# Changing a minibinder against a Caudoviricetes helix-turn-helix protein

The target is a helix-turn-helix DNA binding domain protein from Caudoviricetes.

Target sequence: MSDIYVKPRTASVTLRCDKCGTGWESDLYRPERWGDEVKAAQPAFDAGWTLYVAARGRRVYCPHHRPTVPMRLLHGTPNRG

Starting minibinder: SDDDLAGGLFLNEQAGDGNPLRLSSNMTADEIIDALTDFVNADLSKENSTMTKKDMREVSRMVRRYLRAIGMSKKDIKRIDKLLDRLIKKFQ

The predicted pose of the binder on its target:
């Protein structure tokens, strides 16, 4: 077996809205280069995506949707998109 | 119900020709533990596996950052951290 070439590991994060199912995907990144997954998803949060912690897990919303019950915001802004 | 549309924040990791690792913010700590264990066992069962201890350390750092990003509890992060330390030891 040749050891000349080893393909680098890459990752991405995706978001999917819990209300409407629309998606968002980050650019591919090498884990050491980017630092963390919040940074990779930051453009989505800046564009109005949100992530909440609910009693039974997490909820994600696109810019057009927000939760209908109280939940703790973890990422993004609570304003209506 | 539209609640069957599983939203979330998903981590998608791909090594060249290796098995993908996919995690979801909807997973419990137990489900993540099972996914990580399955990922490592699938890789170690390959006759042509090239994943190294260094590679697993990179996966572990990525997973730990992801767990914080989705707001997993400190208790659950600690449980998964211990698993990751054990899994790293399985590689050369």
């Amino acid at each position: 077996m040749s050891d000349i070439y080893v393909k680098p590991r890459t990752a991405s994060v995706t978001l999917r809205c819990d209300k409407c199912g629309t998606g968002w995907e980050s650019d591919l990144y090498r884990p050491e280069r980017w630092g963390d997954e919040v940074k990779a998803a930051q453009p989505a949060f800046d564009a109005g995506w949100t992530l909440y912690v609910a009693a039974r897990g997490r909820r994600v919303y696109c810019p057009h949707h927000r939760p209908t019950v109280p939940m703790r915001l973890l990422h993004g802004t609570p304003n209506r998109g | 119900s539209d609640d069957d549309l599983a939203g979330g924040l998903f981590l998608n990791e791909q090594a060249g020709d290796g098995n993908p690792l996919r995690l979801s913010s909807n997973m419990t700590a137990d489900e993540i533990i099972d996914a990580l264990t399955d990922f490592v066992n699938a890789d170690l069962s390959k006759e042509n596996s090239t994943m190294t201890k260094k590679d697993m350390r990179e996966v572990s750092r990525m997973v730990r950052r992801y767990l914080r990003a989705i707001g997993m509890s400190k208790k659950d992060i600690k449980r998964i951290d211990k698993l990751l330390d054990r899994l790293i030891k399985k590689f050369q």

All structures and binding effects described here are computed, and none is measured.

## Round 1: G16→N + A69→E

Problem: Does the G16→N + A69→E variant gain or lose affinity compared with the starting design?

Solution: It loses a great deal of predicted affinity. The binder's loop residue G16 originally grazes target K7 and P8, while A69, in its second helix, makes a backbone hydrogen bond to target H75. The variant has no reliable pose. Either larger side chain might crowd the interface, and the start remains the running best.

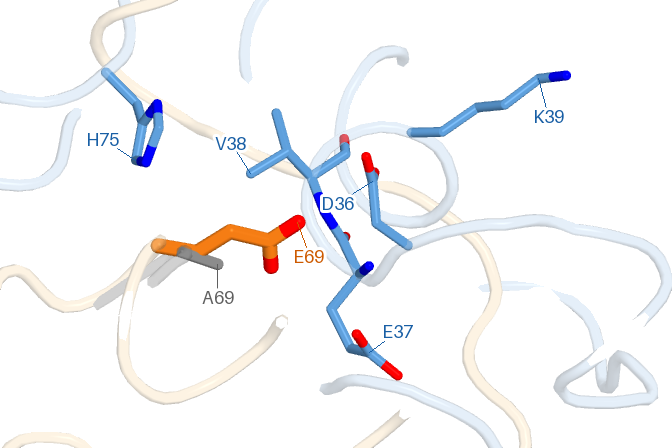
A69→E laid onto the earlier pose near target E37 and H75, with the old side chain gray, the new one orange and target residues blue. In every panel, a dashed line is a polar contact in that particular model; the description keeps to bonds found in a majority of the models.

## Round 2: F10→W + Q14→V

Problem: Does F10→W + Q14→V hurt or help binding?

Solution: It is predicted to hurt badly. Both positions lie in the binder's first strand, pairing backbone to backbone with the target: F10 with T14, which it also packs against, and Q14 with T10. The bulkier ring or branched valine may disturb that pairing, but the variant's placement is too uncertain to tell.

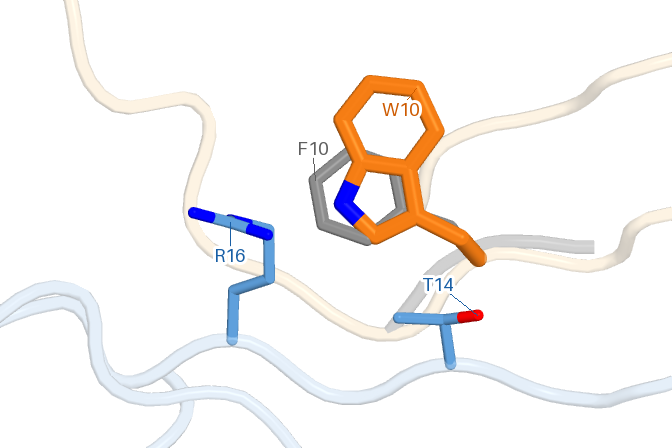
F10→W beside target T14 and R16.

## Round 3: R65→T + G71→Q

Problem: Does R65→T + G71→Q weaken the interaction?

Solution: Yes, the modelled interaction weakens. The binder's helical R65 hydrogen-bonds to the backbone of target G35, and the loop backbone at G71 bonds to target R58. No dependable pose emerges. Threonine probably lacks arginine's reach, and glutamine may restrict the loop.

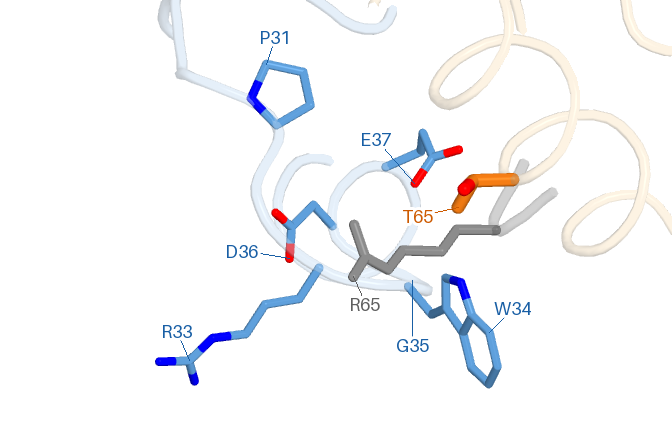
R65→T near target P31, G35 and D36.

## Round 4: R65→H + Y66→K

Problem: Would one expect R65→H + Y66→K to bind less well than the running best?

Solution: Yes, much weaker binding is expected. These neighbors in the binder's second helix contact target G35 and E37, respectively. Lysine looks like a natural partner for E37, but it replaces a ring that rests against that residue, and histidine is shorter than arginine. With the docking unresolved, neither change can be singled out.

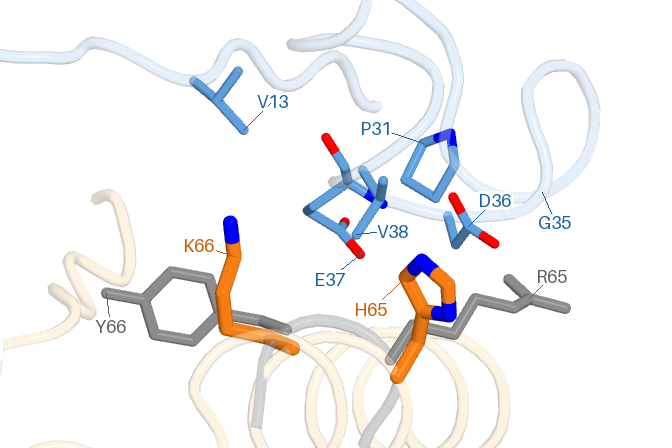
R65→H + Y66→K laid onto the earlier pose near target G35, D36 and E37.

## Round 5: L9→V + Y66→F

Problem: Does L9→V + Y66→F gain or lose affinity?

Solution: Predicted affinity drops sharply, and the binder finds no convincing position. Its strand residue L9 normally sits against the target's hydrophobic V13, L15 and L51, a patch valine may fill less well. Phenylalanine keeps the ring of binder Y66 but drops its hydroxyl. Even conservative changes can be costly together.

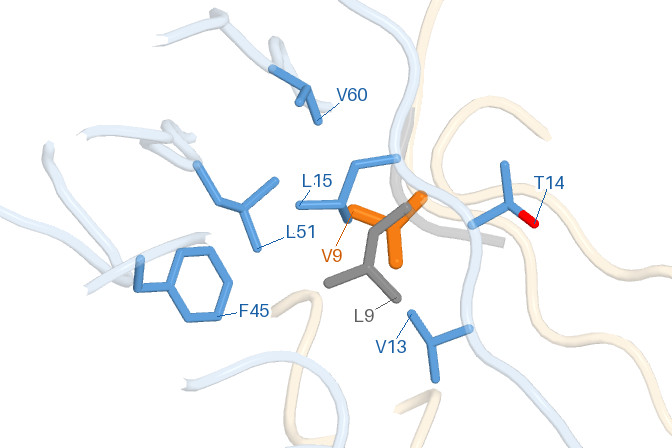
L9→V near target V13, L15 and L51.

## Round 6: E13→R + E58→R

Problem: Does E13→R + E58→R hurt or help binding?

Solution: It hurts greatly in the prediction. The binder's strand residue E13 forms a salt bridge with target R9, while its helical E58 lies near the like-charged target E32. Reversing both charges could relieve one repulsion while creating another beside R9, though there is no trustworthy pose to confirm this.

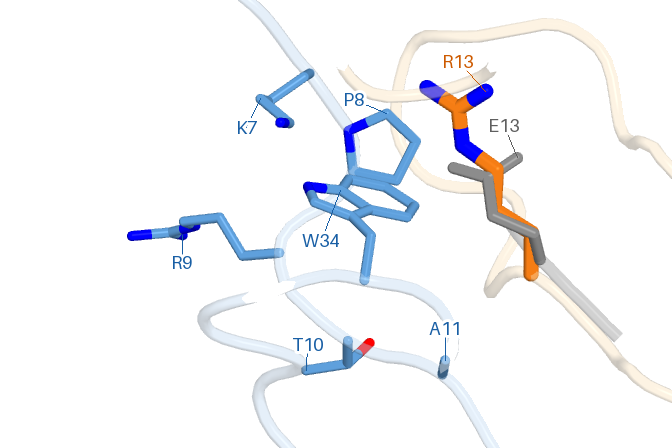
E13→R near target R9, T10 and A11.

## Round 7: M72→V

Problem: Does M72→V weaken the interaction?

Solution: Yes, it is predicted to weaken, and the pose becomes uncertain. The binder's loop residue M72 only brushes target R58, so its contacts do not explain the loss. A branched side chain might alter the adjoining backbone at I70 and G71, which hydrogen-bonds to R58.

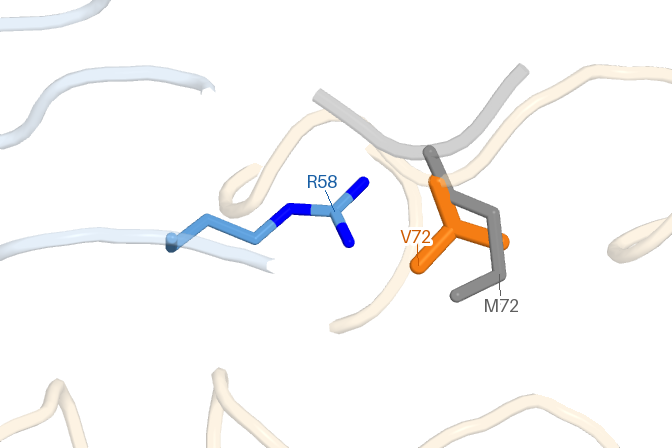
M72→V beside target R58.

## Round 8: G7→N + V59→I

Problem: Would one expect G7→N + V59→I to bind less well?

Solution: Yes, far weaker binding is expected. The binder's loop backbone at G7 hydrogen-bonds to target D18, and its helical V59 lightly touches target R9. Both changes add bulk, and the variant cannot be placed reliably, leaving the cause open.

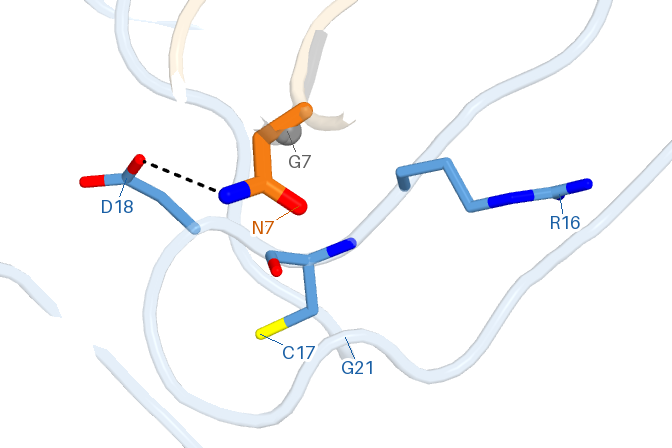
G7→N near target R16, C17 and D18.

## Round 9: F10→L + N12→L

Problem: Does F10→L + N12→L gain or lose affinity?

Solution: It loses heavily in computed affinity, with no settled pose. Binder F10 and N12 pair with T14 and S12 of the target strand. Leucines can still make backbone hydrogen bonds, so the loss may reflect giving up a flat ring, a polar amide or both.

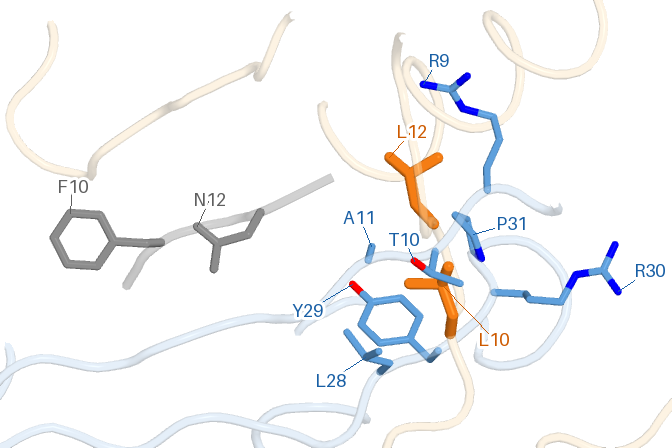
F10→L + N12→L laid onto the earlier pose, with target R9, T10, A11 and P31 among the residues drawn.

## Round 10: R65→T + I70→Y

Problem: Does R65→T + I70→Y hurt or help binding?

Solution: It is predicted to hurt severely, leaving the binding mode unclear. Binder R65 again gives up the long side chain that reaches target G35. At the helix end, a large ring replaces I70, whose backbone bonds to target R58. Every variant lacking R65 has fared worse, though each carries a second change.

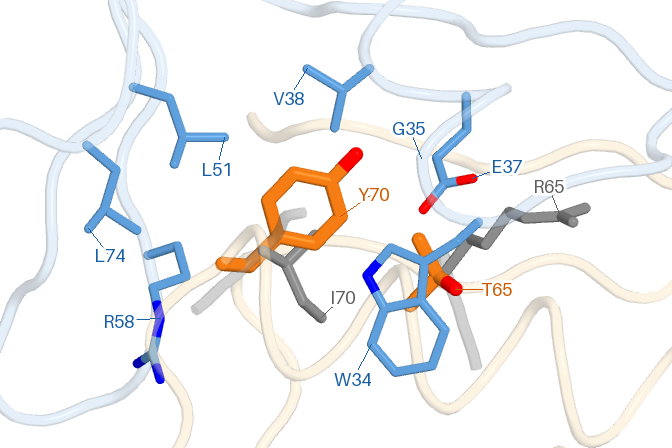
R65→T + I70→Y near target G35, E37 and R58.

## Round 11: F10→P + Y66→F

Problem: Does F10→P + Y66→F weaken the interaction?

Solution: Yes, the predicted interaction is much weaker, and no clear pose is found. Proline has no backbone NH and fits strands poorly, so it plausibly disrupts the pairing of binder position 10 with target T14. The binder's Y66→F, beside target E37, may contribute too.

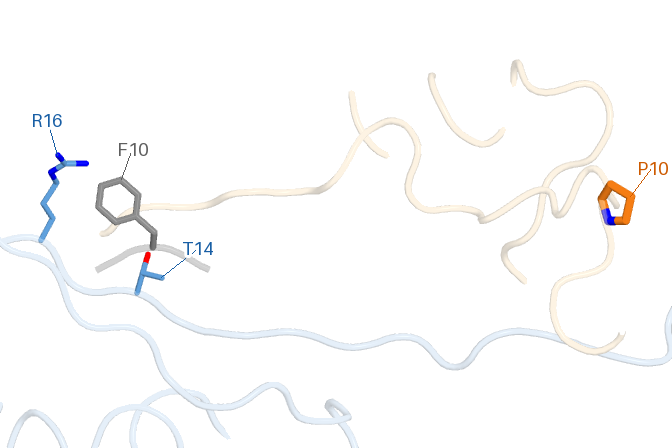
F10→P laid onto the earlier pose beside target T14 and R16.

## Round 12: E13→V + Q14→K

Problem: Would one expect E13→V + Q14→K to bind less well?

Solution: No, much better binding is expected. Binder position 13 gives up its salt bridge with target R9, and the valine only skims target T10 and A11. Binder K14 keeps the backbone pairing with T10.

These contacts do not explain so large a gain. Valine's preference for strands may help, but neither change is tested alone. Both carry forward into the new running best.

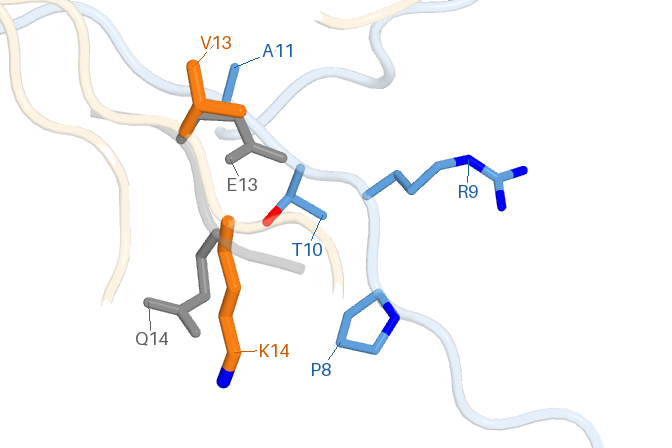
E13→V + Q14→K beside target P8, R9, T10 and A11.

## Round 13: V13→Y

Problem: Does the binder's V13→Y gain or lose affinity compared with the running best?

Solution: It gains predicted affinity. Where valine makes only glancing contact, tyrosine packs against target R9 and P31. Aromatic rings sit well against arginine and proline, which probably accounts for the benefit. Binder D17 also gains packing and a salt bridge with target K7. Y13 joins the running best.

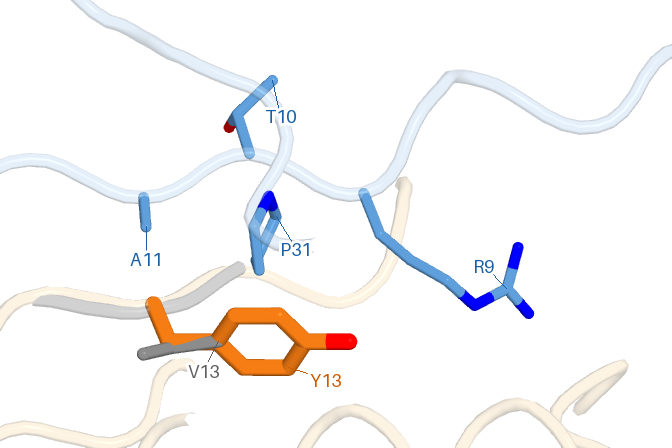
V13→Y near target R9 and P31.

## Round 14: F10→Y + T50→V

Problem: Does F10→Y + T50→V hurt or help binding?

Solution: It helps, according to the prediction. In the running best, binder F10 holds target T14 through its backbone alone. Tyrosine keeps that pairing and packs against target T14 and R16, polar neighbors that may suit a hydroxyl-bearing ring. In a binder loop, V50 preserves T50's backbone hydrogen bond to target R9.

Elsewhere, binder A15 gains packing on R9, while binder G7 loses its bond to target D18. The credit belongs to the pair, and both changes are kept.

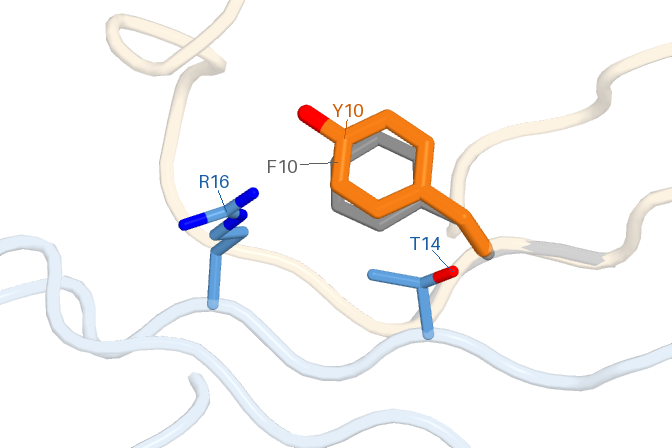
F10→Y beside target T14 and R16.

## Round 15: L9→W

Problem: Does L9→W weaken the interaction?

Solution: No, the predicted interaction is essentially unaffected. The binder's L9 packs against target V13 and L51. Tryptophan keeps those contacts and extends to target L15, E37, V38, A41, F45 and H75. The patch evidently has room for a big ring, but the added contact brings no clear gain. The running best retains L9.

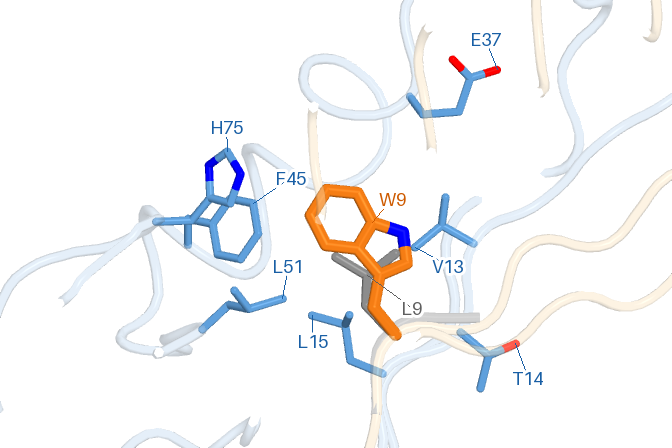
L9→W among target V13, L15, F45, L51 and H75.

## Round 16: D55→A

Problem: Would one expect D55→A to bind less well?

Solution: No, comparable binding is expected. The binder's helical D55 packs against target R9 and forms a salt bridge with it. Alanine keeps only the packing, and binder V50 loses its backbone bond to R9. However, binder E58 takes over the salt bridge, which may compensate. The running best keeps D55.

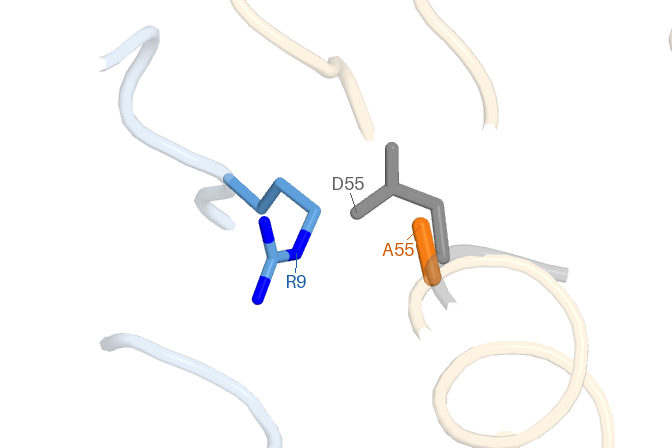
D55→A beside target R9.

## Round 17: G7→W + N48→M

Problem: Does G7→W + N48→M gain or lose affinity?

Solution: It suffers a large predicted loss and cannot be docked with confidence. Both are binder loop positions: G7 lies lightly against target R16, C17 and D18, while N48 has no consistent target contact. Tryptophan may be too bulky just ahead of the pairing strand, though methionine could also play a part. Neither change is kept.

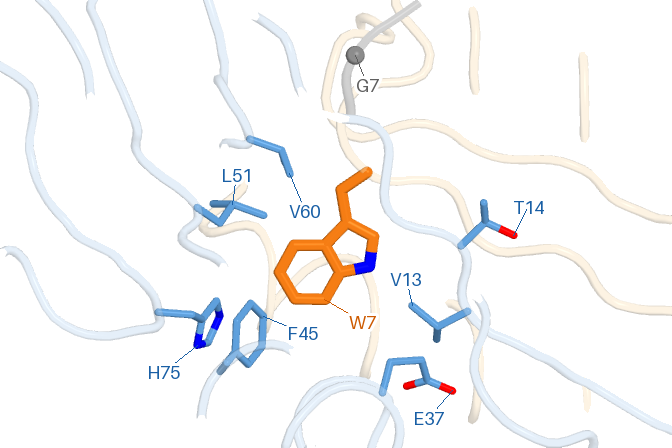
G7→W laid onto the earlier pose, with target V13, T14, F45 and L51 among the residues drawn.

## What the target wants

The best design comes from round 14 and differs from the start by F10→Y + E13→Y + Q14→K + T50→V. It has a confidently modelled interface and far better predicted binding.

Final minibinder: SDDDLAGGLYLNYKAGDGNPLRLSSNMTADEIIDALTDFVNADLSKENSVMTKKDMREVSRMVRRYLRAIGMSKKDIKRIDKLLDRLIKKFQ

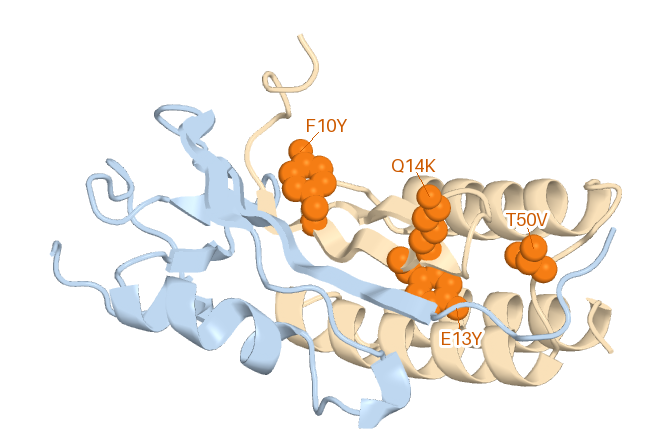
The final complex, with the target pale blue, the binder pale orange and side chains that differ from the start as orange spheres.

The predictions favor a binder strand whose backbone pairs with target R16, T14, S12 and T10 through G8, Y10, N12 and K14. Along it, position 9 suits a substantial hydrophobic side chain, leucine or tryptophan, against target V13 and L51. Position 13 favors tyrosine against target R9 and P31, the only gain traced to a single change. Y10 and K14 each arrive in a favorable pair, and N12 offers polar hydrogen bonds to target S12 and T14.

On the binder's second helix, the predictions favor keeping the long R65 for the target backbone at P31 and G35, Y66 against target E37, and the stretch from A69 to M72 beside target H75 and R58. An acid near target R9 is a recurring feature, but D55 itself appears replaceable.

They discourage valine at binder position 72. More tentatively, since these come only in pairs, they discourage proline in the strand, a smaller residue at 9, arginines at 13 and 58, and replacing the loop glycines at 7, 16 and 71.